# A nanobody against an EthD family reductase

A glutamate on one of the helices is the most distinctive residue of this site, a charged side chain among largely hydrophobic neighbors. The target is an EthD family reductase from Actinomycetes, possibly a single domain of it, and the binder is a nanobody. Every structure and binding outcome here is computed, and none is measured.

Target sequence: MTVRTIALFSRRPGMSFAQFDDYWRETHAPLAAKVPGVVQYIQRHVVPQGDAGEPDNAFGIDGIAVLDYESAEAMEAGWASPDGQKALDDVPNFLGQHYVVVLEDYVVVPES

Starting nanobody: EVQLVESGGGLVQAGGSLRLSCVASGIIIRFRWLAWYRQPPGNERDWVATIISSNTYYADSVKGRFTVSRDNAKNTLYLQMNSLEPEDTATYYCWDFNNPIWGQGTLVTVSS

Predicted structure:
């Protein structure tokens, strides 16, 4: 049975949003992409506001990651693997707080 | 400082039961991604059970015999192990995805 998770997170204190966004795309994404058992990984980037280039939200959300795994076994084995550990070891370099929930989609209006 | 301390291990006869505890400090375990792993003597660490928020998942080898739960008031994760078999002999570890550091574990020995 496939498992879908969503991670909501804030950037590491002291990073600008631009630094966080570049790090997540260019440095962390290649590490996370190597984690076995992940069948889809979508980064959902917050669109920054105005000339300051900063997110404008009360919850301090800087990014959202959606990961699908082929099973719960694959999910846990992937993060416990050497490549999973490398990706997890990188997390403090760009993330502050983060929170993970398990999701199920219900499509009301499909994309055209 | 985040600490997870496992306890409740011991020697038990096959068919018996034990409840393992993992007391957390420095974090609030409510809604976190937490897991139990075990390392049999001379073998690699194996996944046992996971709780993400209120969703639970189990390795096939323990499904129906083990139950993971948490007590938010005591900030404690539990693993209830029933119908124990000699193959369940291992050092058991709790694991926090957000702070993926391994502790000392608690030894469970199941005799025939």
């Amino acid at each position: 049975m496939t498992v879908r998770t969503i991670a909501l997170f804030s950037r590491r204190p002291g990073m600008s949003f631009a630094q966080f966004d570049d790090y997540w795309r260019e440095t962390h994404a290649p590490l996370a992409a190597k984690v076995p058992g992940v069948v889809q990984y979508i980064q959902r980037h917050v669109v920054p506001q105005g000339d300051a280039g900063e997110p404008d939200n009360a919850f301090g959300i800087d990014g959202i990651a959606v990961l699908d795994y082929e099973s719960a076994e694959a999910m846990e084995a992937g993060w416990a693997s050497p490549d999973g550990q490398k990706a997890l070891d990188d997390v403090p370099n760009f993330l502050g707080q983060h929170y993970v929930v398990v999701l199920e989609d219900y499509v009301v209006v499909p994309e055209s | 400082e985040v600490q997870l301390v496992e306890s409740g291990g011991g020697l038990v006869q096959a068919g018996g039961s034990l409840r393992l505890s993992c007391v957390a400090s420095g974090i609030i375990i409510r809604f976190r991604w937490l897991a139990w792993y075990r390392q049999p003597p001379g073998n690699e660490r194996d996944w046992v059970a996971t709780i993400i928020s209120s969703n639970t998942y189990y390795a096939d080898s323990v499904k129906g015999r083990f139950t993971v739960s948490r007590d938010n008031a005591k900030n404690t994760l539990y693993l209830q192990m029933n119908s124990l078999e000699p193959e369940d002999t291992a050092t058991y570890y709790c694991w926090d995805f957000n702070n993926p550091i391994w502790g000392q574990g608690t030894l469970v020995t199941v005799s025939s």

Numbering runs sequentially along each chain and follows no antibody scheme. The glutamate is the target's Glu76, initially hydrogen-bonded to the binder's Trp33, Tyr37 and Thr50. Each candidate carries one mutation and is compared with the template, the best design up to that point.

## CDR1 and the glutamate

The bottom line on tyrosine in place of the binder's Ala35 is much poorer predicted binding. The alanine only grazes the target's Glu76, and with tyrosine the complex cannot be modelled reliably. A large ring probably has no room here.

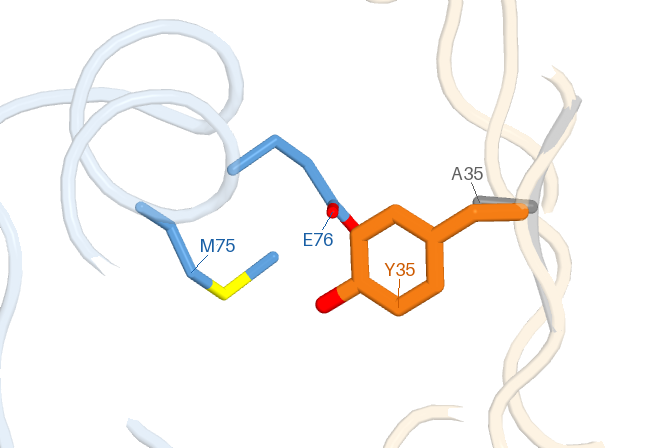
Tyrosine in place of Ala35, laid onto the template's pose near the target's Met75 and Glu76, with the old side chain gray, the new one orange and target residues blue. Here and below, any dashes link polar atoms that lie close in one sampled model; only those that persist from model to model count as bonds in the text.

In silico, arginine in place of the binder's Trp33 should sharply lower affinity. Tryptophan lies against the target's Met75, Glu76, Trp79 and Val100 and hydrogen-bonds to Glu76. The candidate has no dependable bound structure, perhaps because a flexible, charged chain cannot cover that hydrophobic surface.

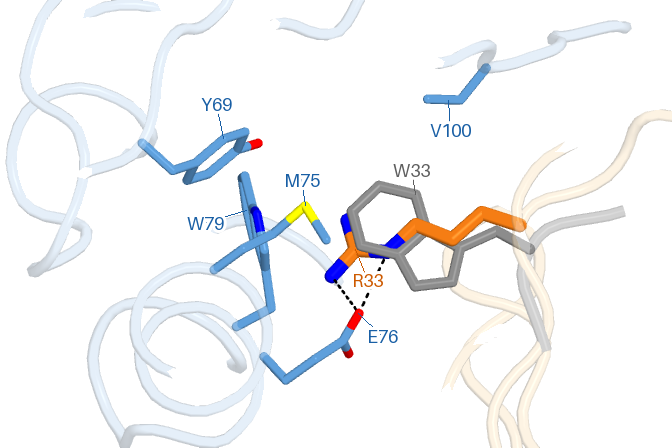
Arginine in place of Trp33, with the target's Tyr69, Met75, Glu76, Trp79 and Val100.

For the candidate with phenylalanine in place of Trp33, the predicted strength of binding shrinks greatly. Its position on the target is also uncertain. Phenylalanine is smaller and cannot donate the hydrogen bond to the target's Glu76, so an aromatic ring alone seems insufficient.

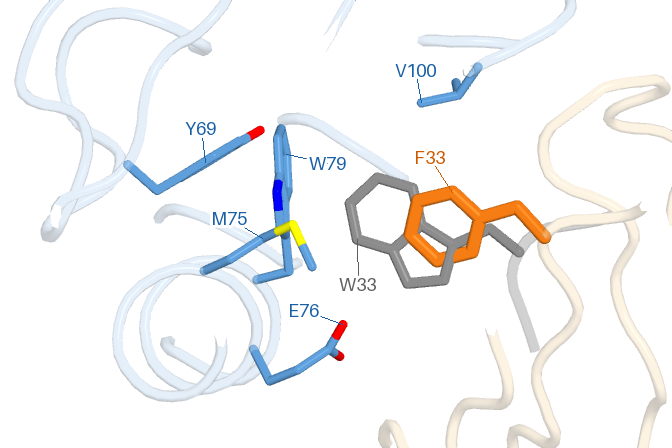
Phenylalanine in place of Trp33, among the target's Tyr69, Met75, Glu76, Trp79 and Val100.

## CDR2, CDR3 and the hydrophobic surfaces

Phenylalanine in place of the binder's Tyr57 is annotated as affinity-enhancing in the prediction. Tyrosine touches the target's Ala72, while phenylalanine also reaches Val3 and Val102. Losing the hydroxyl plausibly lets the ring settle among these nonpolar side chains. This candidate becomes the template.

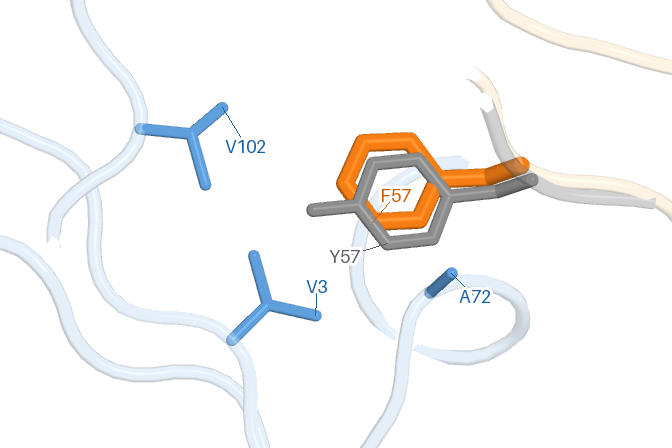
Phenylalanine in place of Tyr57, with the target's Val3, Ala72 and Val102.

Arginine in place of the binder's Asn55 comes down to far poorer predicted binding. Asparagine rests against the target's Val102, whereas arginine leaves the binding mode unresolved. A long, charged side chain may be hard to accommodate beside the valine.

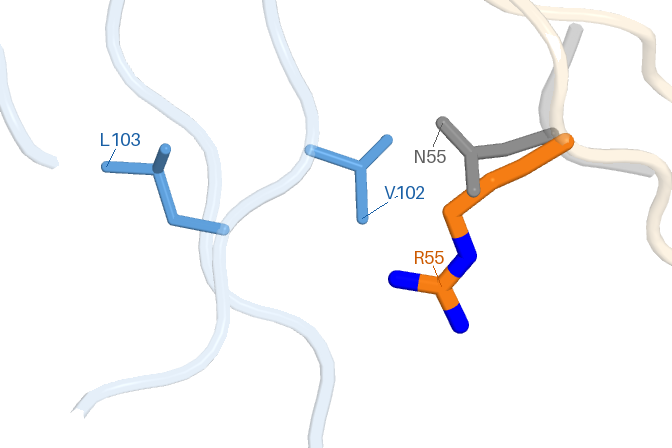
Arginine in place of Asn55, laid onto the template's pose near the target's Val102 and Leu103.

In silico, serine in place of the binder's Phe97 should lower affinity considerably. This CDR3 ring sits against the target's Trp79 and Leu88, and no trustworthy complex emerges with serine. A small polar residue would likely leave both hydrophobic side chains poorly covered.

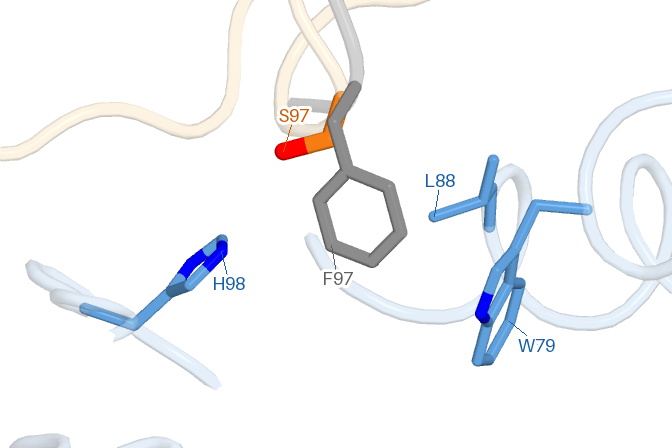
Serine in place of Phe97, with the target's Trp79, Leu88 and His98.

With phenylalanine in place of the binder's Ile52, the modelled strength of binding drops steeply. In the template, isoleucine nestles against the target's Val100 and Val102, but the candidate cannot be placed with confidence. Both residues are hydrophobic, which suggests a problem of size or shape.

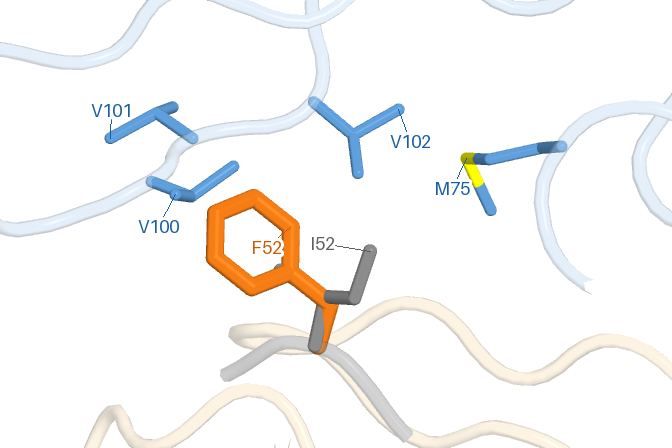
Phenylalanine in place of Ile52, laid onto the template's pose beside the target's Met75, Val100, Val101 and Val102.

## Along the helices

The predicted annotation for histidine in place of the binder's Ala59 is affinity-neutral. Alanine just brushes the target's Glu73, while histidine leans on it and forms a hydrogen bond. That bond may do little more than replace one to water. The template keeps alanine.

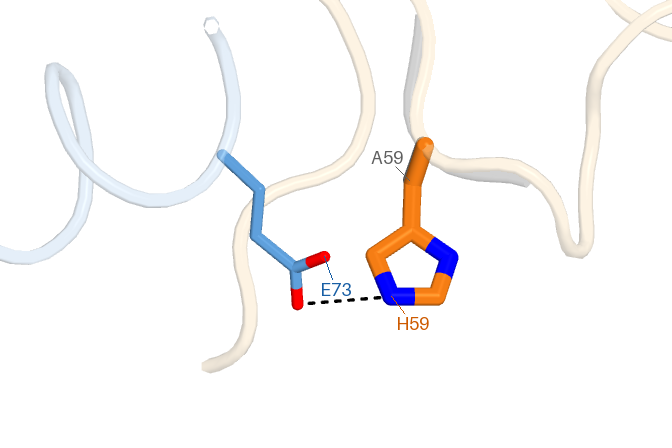
Histidine in place of Ala59, next to the target's Glu73.

The bottom line on glycine in place of the binder's Ala35 is much weaker computed binding. No reliable complex forms in the model, and alanine's faint contact with the target's Glu76 does not explain so large an effect. Since tyrosine also fares badly, a methyl group may be just enough to support the neighboring side chains without crowding them.

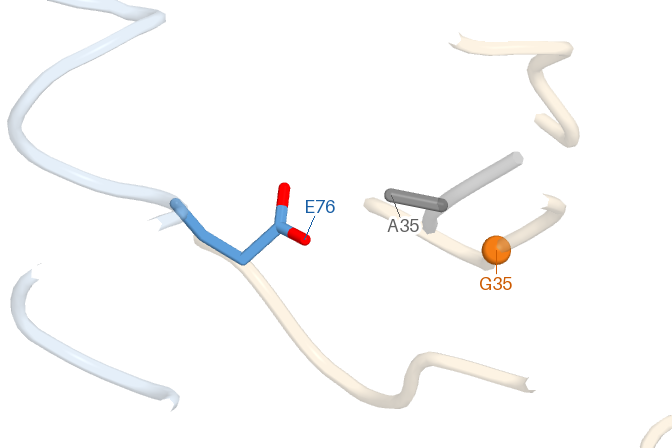
Glycine in place of Ala35, near the target's Glu76.

In silico, asparagine in place of the binder's Pro100 should raise affinity. Proline contacts the target's Leu88. Asparagine keeps that contact and adds hydrogen bonds to the target's Gln85 and Asp89, which probably accounts for the gain. Nearby, the binder's Asn98 trades its contacts with the side chain of the target's His98 for a hydrogen bond to that residue's backbone. The mutation joins Phe57 in the template.

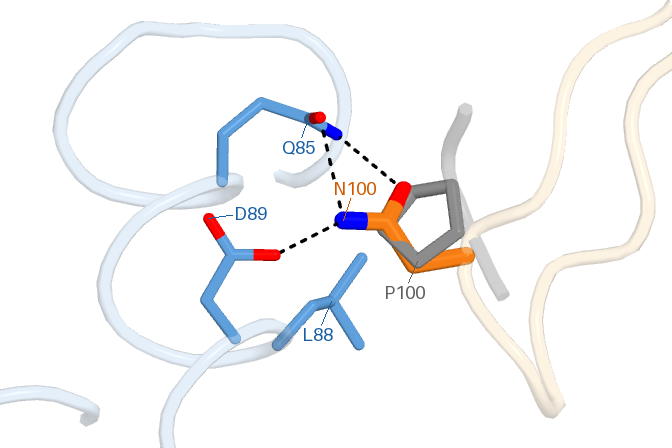
Asparagine in place of Pro100, with the target's Gln85, Leu88 and Asp89.

## Beside the target's strand

For the candidate with asparagine in place of the binder's Ser53, the predicted strength of binding stays about the same. Serine has no consistent partner on the target, while asparagine hydrogen-bonds to the backbone of the target's Val100. The cost of shedding water may cancel the benefit, and the template retains serine.

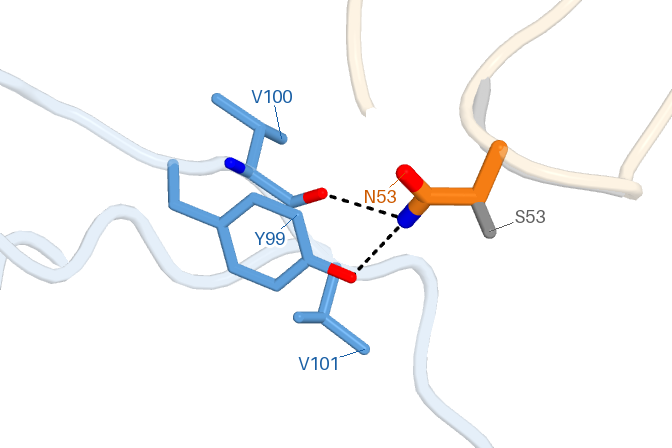
Asparagine in place of Ser53, alongside the target's Tyr99, Val100 and Val101.

Asparagine in place of the binder's Arg32 earns a computed annotation of affinity-enhancing. Arginine makes no lasting contact with the target, and asparagine only skims its Tyr99, so direct contact explains little. Elsewhere, the binder's Trp95 now meets the target's Trp79, and the backbone of the binder's Asn98 gains a hydrogen bond to the target's His98. The shorter, neutral residue may help CDR3 seat itself. Asn32 is carried into the template.

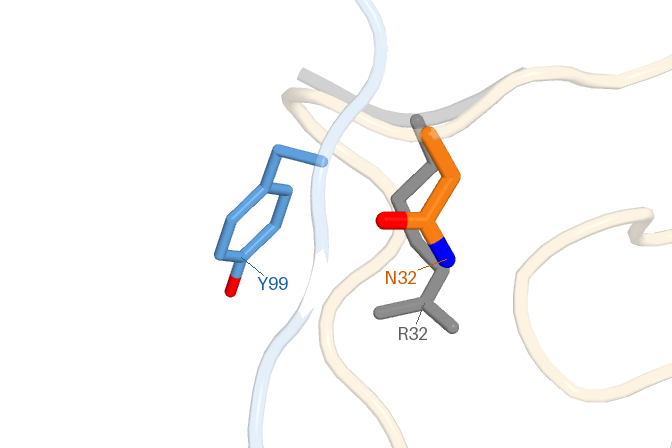
Asparagine in place of Arg32, near the target's Tyr99.

## The glutamate and the CDR3 contacts

On this template, the bottom line on arginine in place of the binder's Trp33 is poorer predicted binding. Arginine now forms a salt bridge with the target's Glu76 and touches Met75, but lacks tryptophan's contacts with Trp79 and Val100. The binder's Ile52 picks up the target's Met75 and Val101, while the binder's Tyr37 no longer presses against Glu76. The charge pair apparently cannot make up for the missing ring.

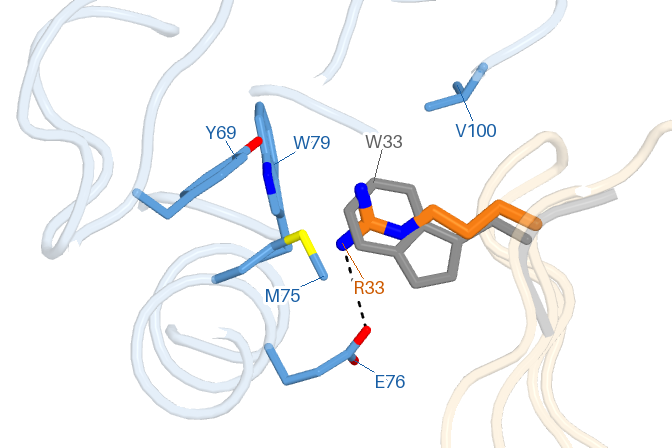
Arginine in place of Trp33, with the target's Tyr69, Met75, Glu76, Trp79 and Val100 drawn around it.

In silico, proline in place of the binder's Asn100 should lower affinity greatly. This reversion keeps the contact with the target's Leu88 but gives up the hydrogen bonds to Gln85 and Asp89. The binder's Tyr37 also packs less against the target's Glu76, and its Trp95 leaves the target's Trp79. Asparagine may therefore steady more of the interface than it touches.

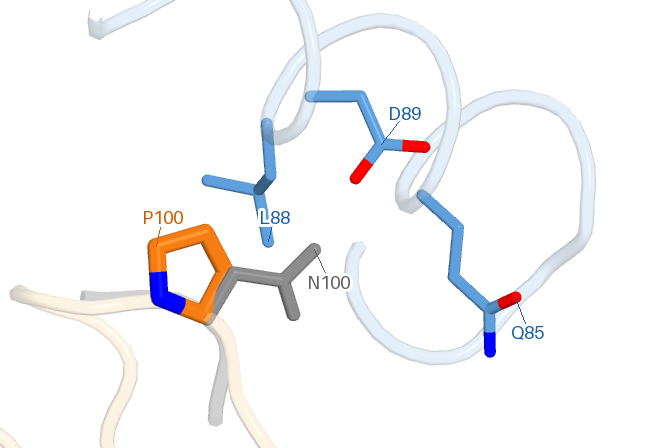
Proline in place of Asn100, with the target's Gln85, Leu88 and Asp89.

For the candidate with aspartate in place of the binder's Asn100, the expected strength of binding shrinks. Aspartate still touches the target's Leu88, but loses the hydrogen bonds and brings a negative charge close to the target's Asp89. The two side chains have nearly the same shape, so repulsion and the missing amide donor are the likely causes. The template keeps asparagine.

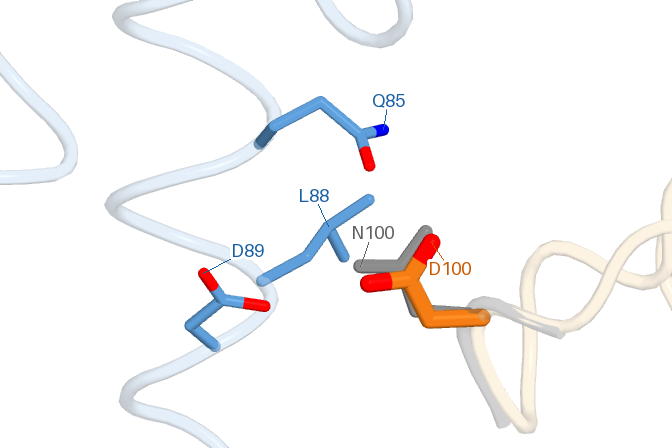
Aspartate in place of Asn100, beside the target's Gln85, Leu88 and Asp89.

Leucine in place of the binder's Phe97 is annotated as affinity-neutral in the prediction. Like phenylalanine, it contacts the target's Trp79 and Leu88, and the binder's Trp95 additionally reaches the target's Ala80. Taken with the serine result, this suggests that hydrophobic bulk matters more here than aromaticity. The template keeps phenylalanine.

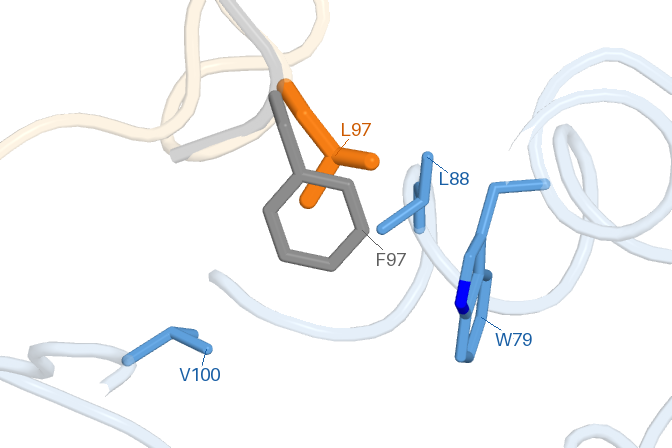
Leucine in place of Phe97, with the target's Trp79, Leu88 and Val100.

## The complex as a whole

The best design overall carries asparagine in place of Arg32, phenylalanine in place of Tyr57 and asparagine in place of Pro100. It is predicted to bind far better than the starting nanobody, and its interface is modelled with confidence.

Final nanobody: EVQLVESGGGLVQAGGSLRLSCVASGIIIRFNWLAWYRQPPGNERDWVATIISSNTFYADSVKGRFTVSRDNAKNTLYLQMNSLEPEDTATYYCWDFNNNIWGQGTLVTVSS

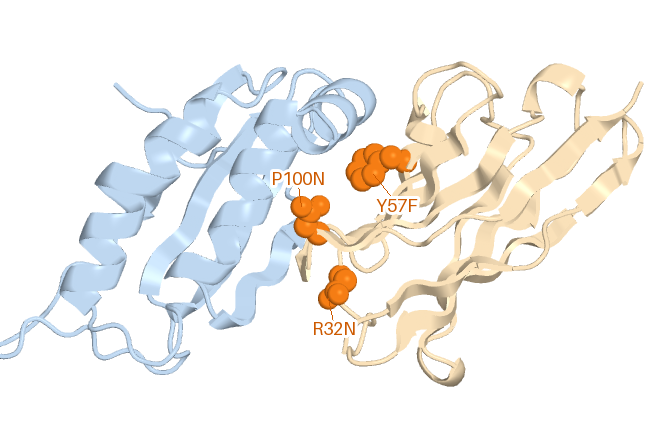
The whole final complex, with the target pale blue, the binder pale orange and the side chains that differ from the start as orange spheres.

## What the target wants from a binder

Around the target's Glu76, the predictions favor tryptophan at binder position 33, where it supplies both a hydrogen bond and broad hydrophobic cover, and alanine at 35. The binder's Tyr37, Trp47 and Thr50 also contact the glutamate, though none is tested by mutation.

The nonpolar surfaces favor hydrophobic side chains that fit: isoleucine at binder position 52 and phenylalanine at 57 against the target's valines, and phenylalanine or leucine at 97, alongside Trp95, against the target's Trp79 and Leu88. Neutral asparagine is favored at binder position 100, facing the target's Gln85 and Asp89, and is preferred to arginine at 32 and 55.

The predictions argue against arginine or phenylalanine at binder position 33, glycine or tyrosine at 35, phenylalanine at 52, serine at 97, and proline or aspartate at 100. An added hydrogen bond is not enough in itself, as those from binder positions 53 and 59 bring no clear predicted gain.